The target is ribosomal protein L7Ae from Pseudobutyrivibrio, possibly just one domain of it. The binder is a nanobody, and its site is a β-strand and the helices that flank it.

Target sequence: MAVDKGLNMISMAMKAGRLVSGEFACEQAIKDGVGELCIVATDASDNTKKSFSNSCEFYDVKYVEYGTKESLGHAIGKEYRASIVVCDENLSLSILDKILK

Starting nanobody: QVQLVESGGGLVQAGGSLRLSCAASRRLSDNYQVAWFRQAPGKEREFVAKIIPVLDYTTYGDSVKGRFTISRDNAEYLVYLQMDSLKPEDTAVYYCAAVNMLSNSLRAESFDYWGQGTQVTVSS

Predicted structure:
Amino acid sequence: MAVDKGLNMISMAMKAGRLVSGEFACEQAIKDGVGELCIVATDASDNTKKSFSNSCEFYDVKYVEYGTKESLGHAIGKEYRASIVVCDENLSLSILDKILK
Amino acid sequence: QVQLVESGGGLVQAGGSLRLSCAASRRLSDNYQVAWFRQAPGKEREFVAKIIPVLDYTTYGDSVKGRFTISRDNAEYLVYLQMDSLKPEDTAVYYCAAVNMLSNSLRAESFDYWGQGTQVTVSS
């Protein structure tokens, strides 16, 4: 079974208290300037993807689509999550390194 | 919402070099990924190179690796493709493409903004 290093780092961000999840909390983190990286599940609805991508563009927050609602949820101790926002710059860059390279 | 304009194409002899430029109508933030694609006559559009500036990360198609270099201007309005050791097989229309989303995808369908293309012709 392959280890997903991106999801592992997402789990560590949650344990460190450096991550919020759920649509409302994620939008607030983006708007408040505390969000560094927004991750939306690849199986999230088109409306969800459009809403977060537009907010991230406007507020200059890094945006990626990765994982599934199930895998993102499991990484942070939930059943399903369509979106998460990582609130730490170094963790955000480390996650992107594992996701994009 | 961003317009891209390529320049620098032309005719060059095999073994020569050429630098393409892609000018954006606004500053390309770190969320923007910029790529070059090319399309030779009768062929599908082919991935050439991509830059993900937030990670200082570049990737290349196998056919151009070691010969082409993608880079970005410090002002973040220009992306370059330096093409060295050109071969007749590099003859194509080269397109600049961008998307305001980070992704590991190399597919043309993942890019939302496209330039009109610039012709590169490499003669024997």

Numbering runs sequentially along each chain, with no antibody scheme applied. Every structure and binding effect here is predicted, and none is measured.

The target's strand runs from Lys62 to Glu65, with acidic Glu57 and Asp60 on one side and hydrophobic Leu96 and Leu100 on the other. Each candidate is made from the incumbent, the best design so far, and compared with it.

The first candidate is I52F, and predicted affinity falls steeply. The binder's Ile52, in CDR2, packs against target Leu100, while the mutant has no reliable pose to inspect. A rigid aromatic ring may not fit where the branched aliphatic chain sits.

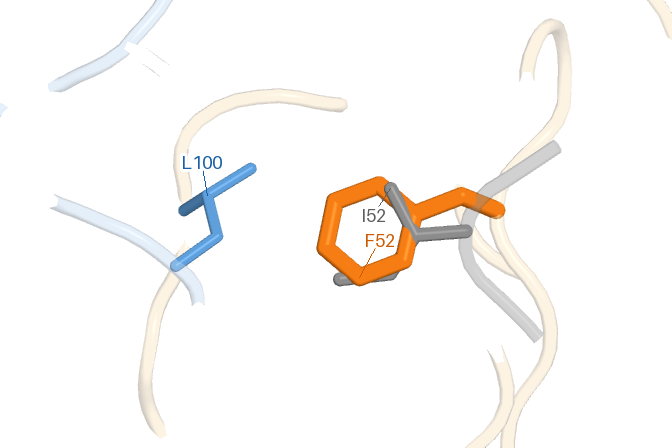
I52F laid onto the incumbent's pose near target Leu100, with the old side chain gray, the new one orange and target residues blue. Each close-up shows one of several predicted models, with close polar atoms joined by dashes; the text goes by what most predictions agree on, which may be fewer bonds.

With V54D, also in CDR2, predicted affinity falls a long way. Val54 rests against target Lys62, so an aspartate might seem to offer a salt bridge, but no convincing complex emerges. Valine probably uses the hydrocarbon part of the lysine, a poor partner for a carboxylate.

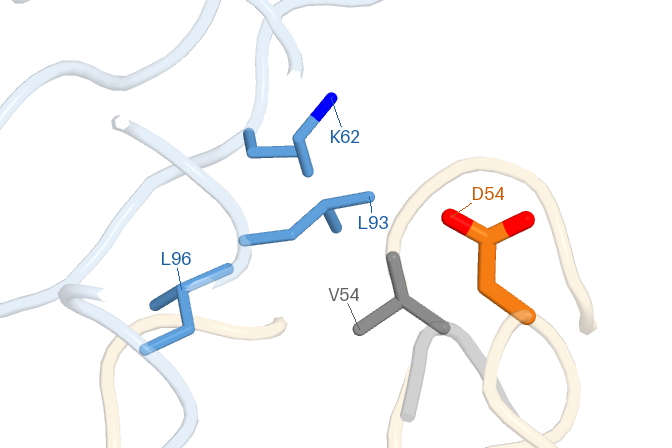
V54D overlaid on the incumbent's pose, with target Lys62, Leu93 and Leu96.

I52P brings a large fall in predicted affinity. The docking becomes uncertain, with nothing dependable replacing isoleucine's contact with target Leu100. Proline reaches less far and constrains the backbone, and either could disturb CDR2.

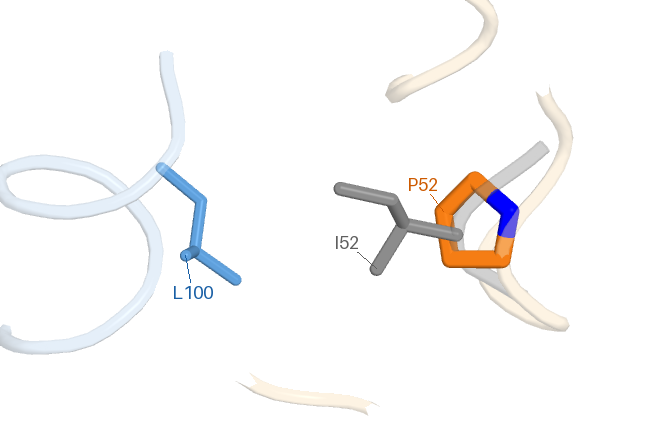
I52P superimposed on the incumbent's pose beside target Leu100.

Next is L55Y, for which predicted affinity falls sharply. Leu55 in CDR2 lies along a target helix, against Leu96, Asp97, Leu100 and Lys101. The tyrosine version cannot be placed with confidence, perhaps because a long, flat ring nests less well among leucines.

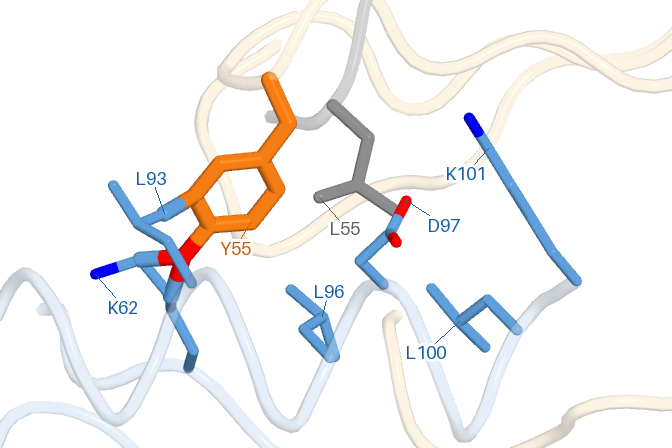
L55Y with target Lys62, Leu93, Leu96, Asp97, Leu100 and Lys101.

I52T leaves predicted affinity far below the incumbent's. Threonine keeps isoleucine's β-branch but is shorter and polar, and it yields no trustworthy pose. Along with phenylalanine and proline, this suggests that both shape and hydrophobicity count beside target Leu100.

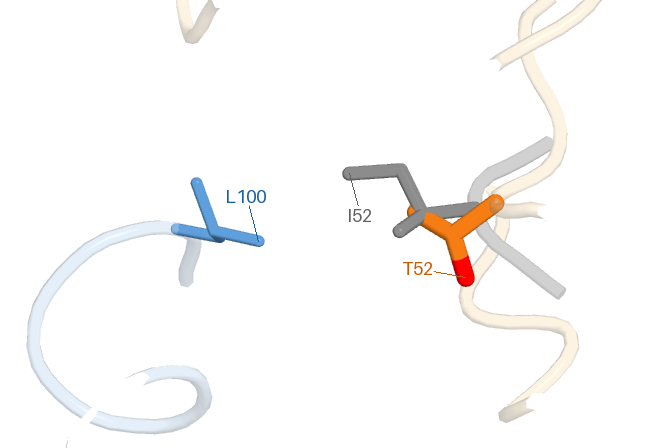
I52T laid over the incumbent's pose, next to target Leu100.

For V54G, predicted affinity falls heavily. Glycine removes the side chain that meets target Lys62, and the complex is poorly defined. Since aspartate fares similarly, lost nonpolar packing is a plausible common cause, though glycine may also loosen the loop.

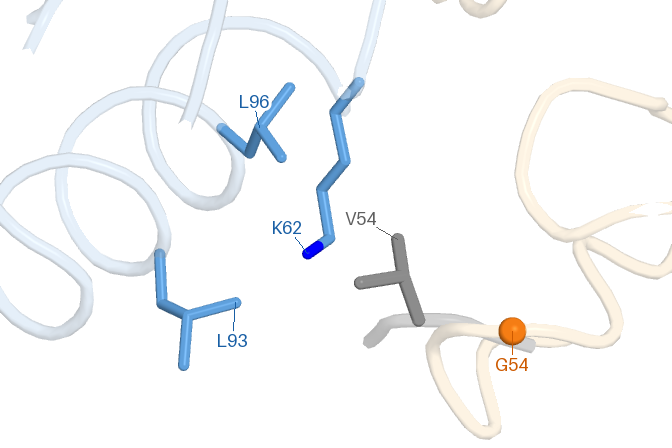
V54G near target Lys62, Leu93 and Leu96.

In CDR1, N31Y sends predicted affinity far down. Asn31 hydrogen-bonds to the backbone of target Val61 and Tyr63 and leans on Lys62. The mutant finds no credible pose, presumably because a bulky ring cannot reproduce a small amide's close approach to the main chain.

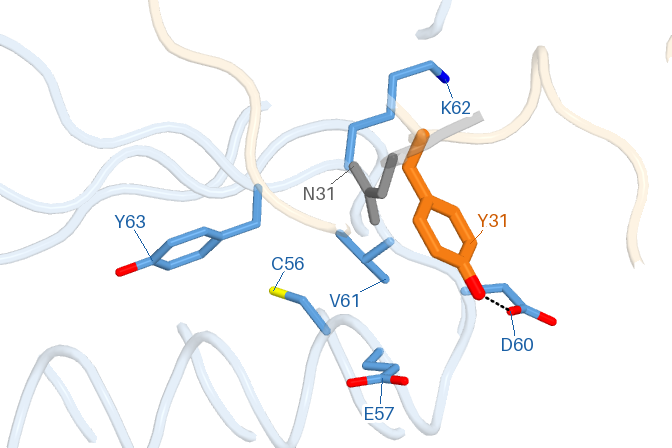
N31Y with target Glu57, Asp60, Val61, Lys62 and Tyr63.

Combining V54Y and L55W makes predicted affinity plunge. Aromatics replace the binder's valine on target Lys62 and its leucine on the helix, and the placement becomes unreliable. Crowding would fit the L55Y result, but the two mutations' effects cannot be separated.

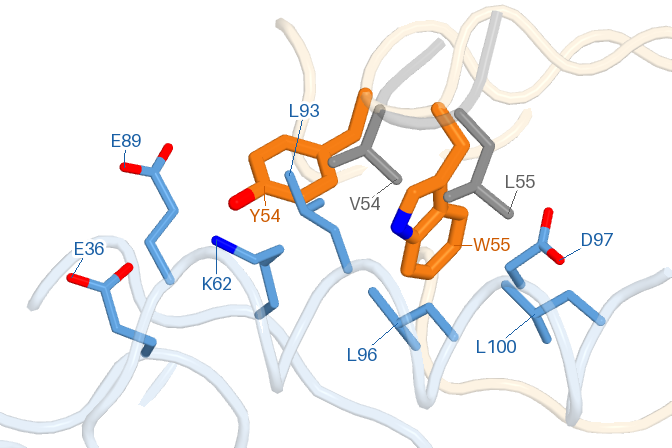
V54Y and L55W overlaid on the incumbent's pose, with target residues including Lys62, Leu96 and Leu100.

The next candidate pairs I52L with N104T, and predicted affinity again falls by a wide margin. The binder's Ile52 and its CDR3 residue Asn104 both touch target Leu100. These conservative-looking swaps leave no dependable pose, so contacts cannot show which is responsible.

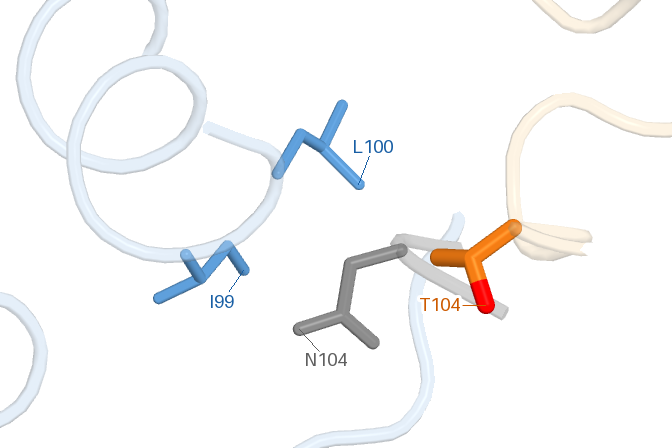
N104T beside target Ile99 and Leu100.

With N100T, in CDR3, predicted affinity rises. The binder's Asn100 packs against target Glu57 and hydrogen-bonds to it, whereas threonine keeps only the packing. Meanwhile CDR1 adjusts: Ser29 gains a hydrogen bond to target Asp60, Asn31 trades its bond to the Val61 backbone for one to the Asp60 backbone, and Tyr32 settles against Glu57.

In CDR2, Ile52 loses target Leu100 and Leu55 loses its packing on Lys101. The benefit therefore seems to come indirectly, from how CDR1 sits on the acidic patch. This candidate becomes the incumbent.

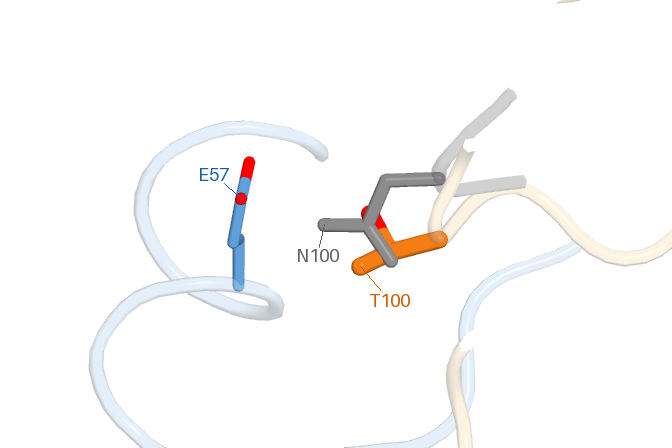
N100T next to target Glu57.

Y57L and M101Q come together, and predicted affinity rises. The binder's Tyr57, in CDR2, only grazes target Lys101 by this stage, while leucine packs against both Leu100 and Lys101. In CDR3, Gln101 lies on target Tyr63 and Glu65 just as methionine does.

Elsewhere, Asn31 swaps its bond to the target Asp60 backbone for packing on that residue, Tyr32 stops packing on Glu57, and Leu102 lets go of Lys62. A closer aliphatic fit to the helix could explain the gain, as could a polar amide beside Glu65, but neither is tested alone. Both mutations are carried forward.

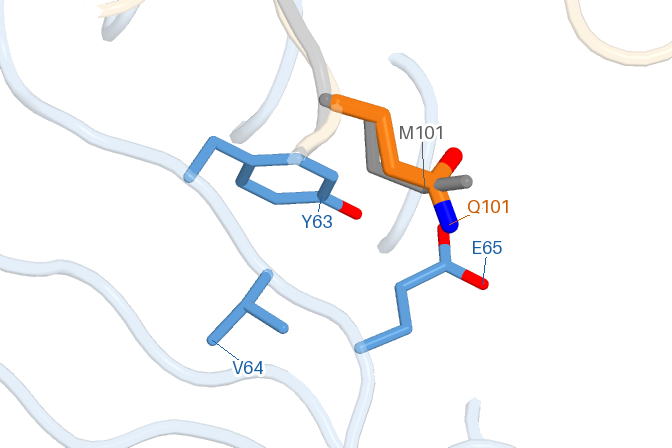
M101Q with target Tyr63, Val64 and Glu65.

After R107E, predicted affinity holds about steady. Neither arginine nor glutamate at this CDR3 position makes a lasting contact with the target, which is probably why reversing the charge matters so little. The binder's Leu102 regains target Lys62, but the incumbent stays.

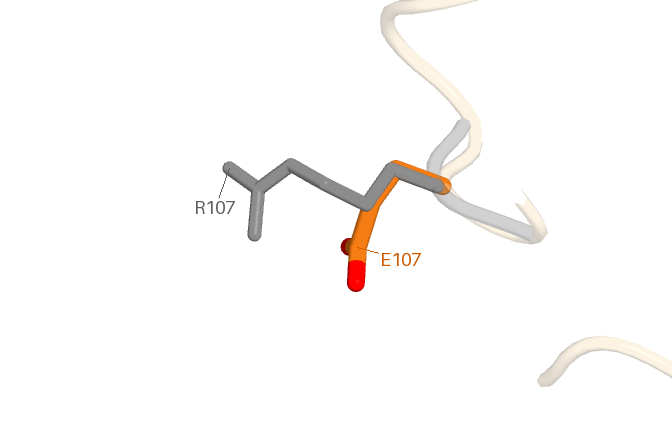
R107E, with no target residue close enough to draw.

Q101I leaves predicted affinity essentially level. Isoleucine keeps glutamine's packing on target Tyr63 but no longer reaches Glu65, suggesting that this second contact is dispensable. The incumbent keeps Gln101.

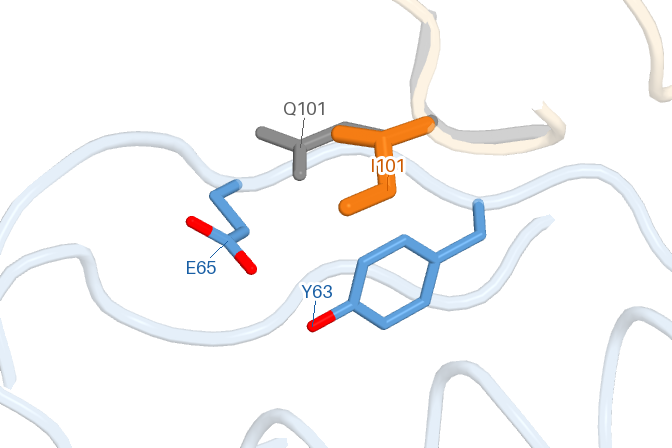
Q101I beside target Tyr63 and Glu65.

The next mutation is T100H, and predicted affinity rises. Where threonine touches only target Glu57, histidine packs against Cys56, Glu57 and Asp60 and hydrogen-bonds to Asp60. An imidazole plausibly suits this spot because it offers both a broad face and a donor for a carboxylate.

CDR1 also engages further. Arg26 forms a salt bridge with target Glu57, Asn31 recovers its bond to the Asp60 backbone, and Tyr32 packs on Glu57 again, although the binder's Leu57 slips off target Leu100. Threonine and histidine thus both bring added CDR1 contacts on the acidic patch. This is the new incumbent.

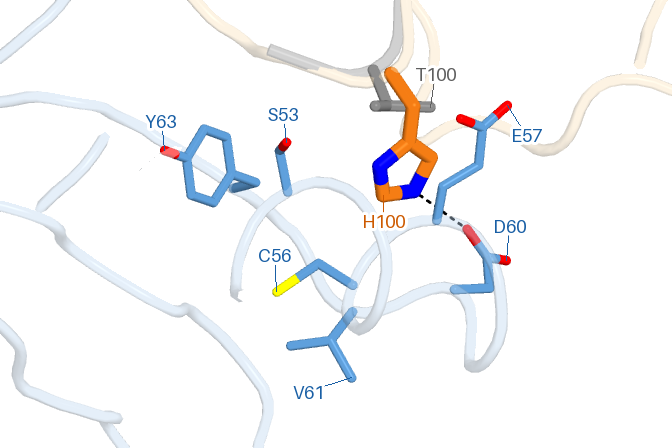
T100H with target residues including Cys56, Glu57 and Asp60.

With Y32I and L102P together, predicted affinity falls drastically. The binder's Tyr32 packs on and hydrogen-bonds to target Glu57, while Leu102 touches Leu96 and makes a main-chain hydrogen bond with Tyr63. Isoleucine has no hydroxyl and proline no backbone NH, so either could account for the lack of a reliable pose.

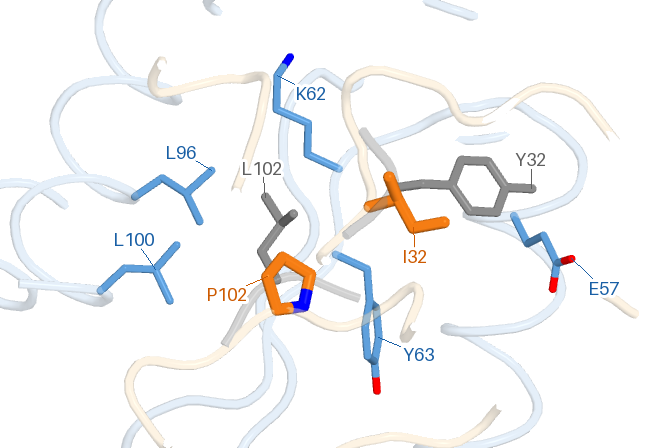
Y32I and L102P with target Glu57, Lys62, Tyr63, Leu96 and Leu100.

L102I plus S103L lowers predicted affinity. The binder's Ile102 preserves the backbone bond with target Tyr63 and packs on Lys62 and Leu100 as well as Leu96. Leu103, like serine, merely brushes target Leu100.

Elsewhere, however, the binder's Leu57 loses target Lys101 and its Gln101 loses Glu65. Since Q101I gives up the latter contact without clear cost, the contacts explain this fall only partly. The pair is dropped.

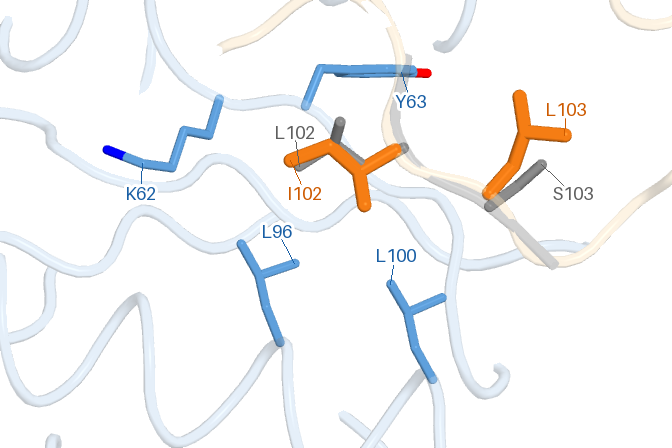
L102I and S103L near target Lys62, Tyr63, Leu96 and Leu100.

When V54A joins S103K, predicted affinity falls. Alanine only skims target Lys62 and Leu93, where valine packs against Lys62, and the binder's Lys103 is as marginal on target Leu100 as serine is.

Binder Asn31 gains a hydrogen bond to Lys62, Leu102 packs on that lysine, and Asn104 bonds to the target Leu100 backbone, while Gln101 loses Glu65. Thinner packing at position 54 would agree with the glycine result, though S103K may contribute. The incumbent stands.

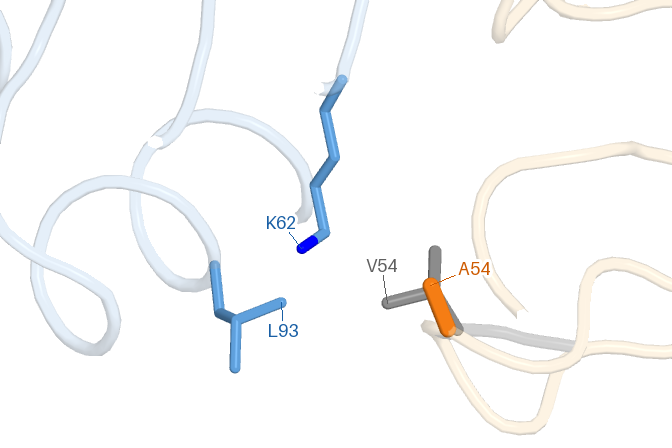
V54A beside target Lys62 and Leu93.

L102T with N104D produces a large fall in predicted affinity. The pose shifts, and Thr102 hydrogen-bonds to the backbone of target Glu65, giving up leucine's bond with Tyr63 and its packing on Leu96. Asp104 has no stable contact, where asparagine touches target Leu100.

CDR1 moves too. Ser29 switches from target Asp60 to Glu57, Asn31 moves from the Asp60 backbone to that of Val61 and Tyr63, and Arg26 loses its salt bridge. Making CDR3 more polar beside the target's leucines probably unseats it, though neither mutation is isolated.

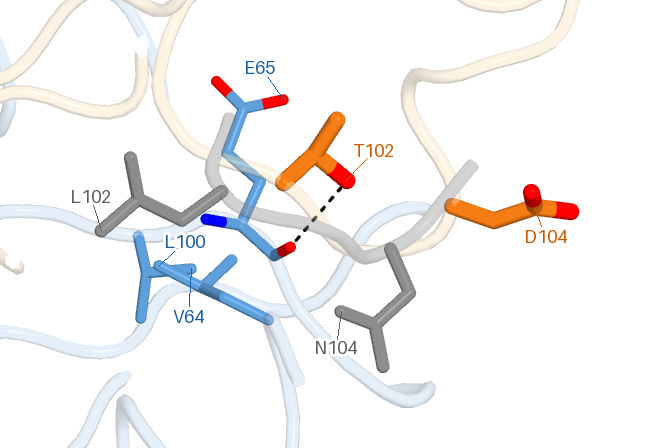
L102T and N104D with target Val64, Glu65 and Leu100, the old binder laid onto the new pose.

The best design overall is the T100H candidate, which differs from the start by Y57L, N100H and M101Q. Its predicted affinity is far higher than the starting nanobody's, and its interface is modelled with confidence.

Final sequence: QVQLVESGGGLVQAGGSLRLSCAASRRLSDNYQVAWFRQAPGKEREFVAKIIPVLDLTTYGDSVKGRFTISRDNAEYLVYLQMDSLKPEDTAVYYCAAVHQLSNSLRAESFDYWGQGTQVTVSS

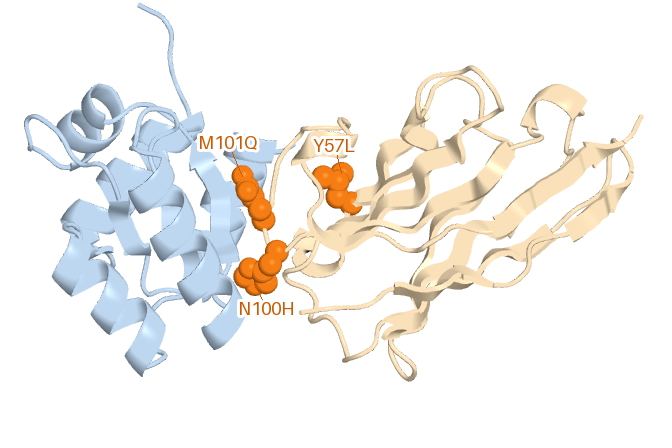
The final complex, with the target pale blue, the binder pale orange and side chains that differ from the start as orange spheres.

At target Glu57 and Asp60, the predictions favor hydrogen-bond donors and positive charge. His100 suits this patch best of the residues tried, supported by the binder's Arg26, Ser29, Asn31, Tyr32 and Tyr113. Along the strand, they favor keeping Leu102, with its backbone bond to target Tyr63 and its side chain on Leu96. Binder position 101 accepts either glutamine or isoleucine, and position 107 tolerates a charge reversal.

Toward target Lys62, Leu96, Leu100 and Lys101, they favor medium-sized aliphatic side chains: the binder's Val54, Leu55 and Leu57, with Asn104 alongside. Ile52 is worth keeping even though its direct contact fades, since every replacement tried on the starting design fares far worse. The predictions argue against aromatics at binder positions 31, 52 and 55, and against shrinking or charging position 54. On the weaker evidence of paired mutations, they also disfavor proline or polar residues at 102.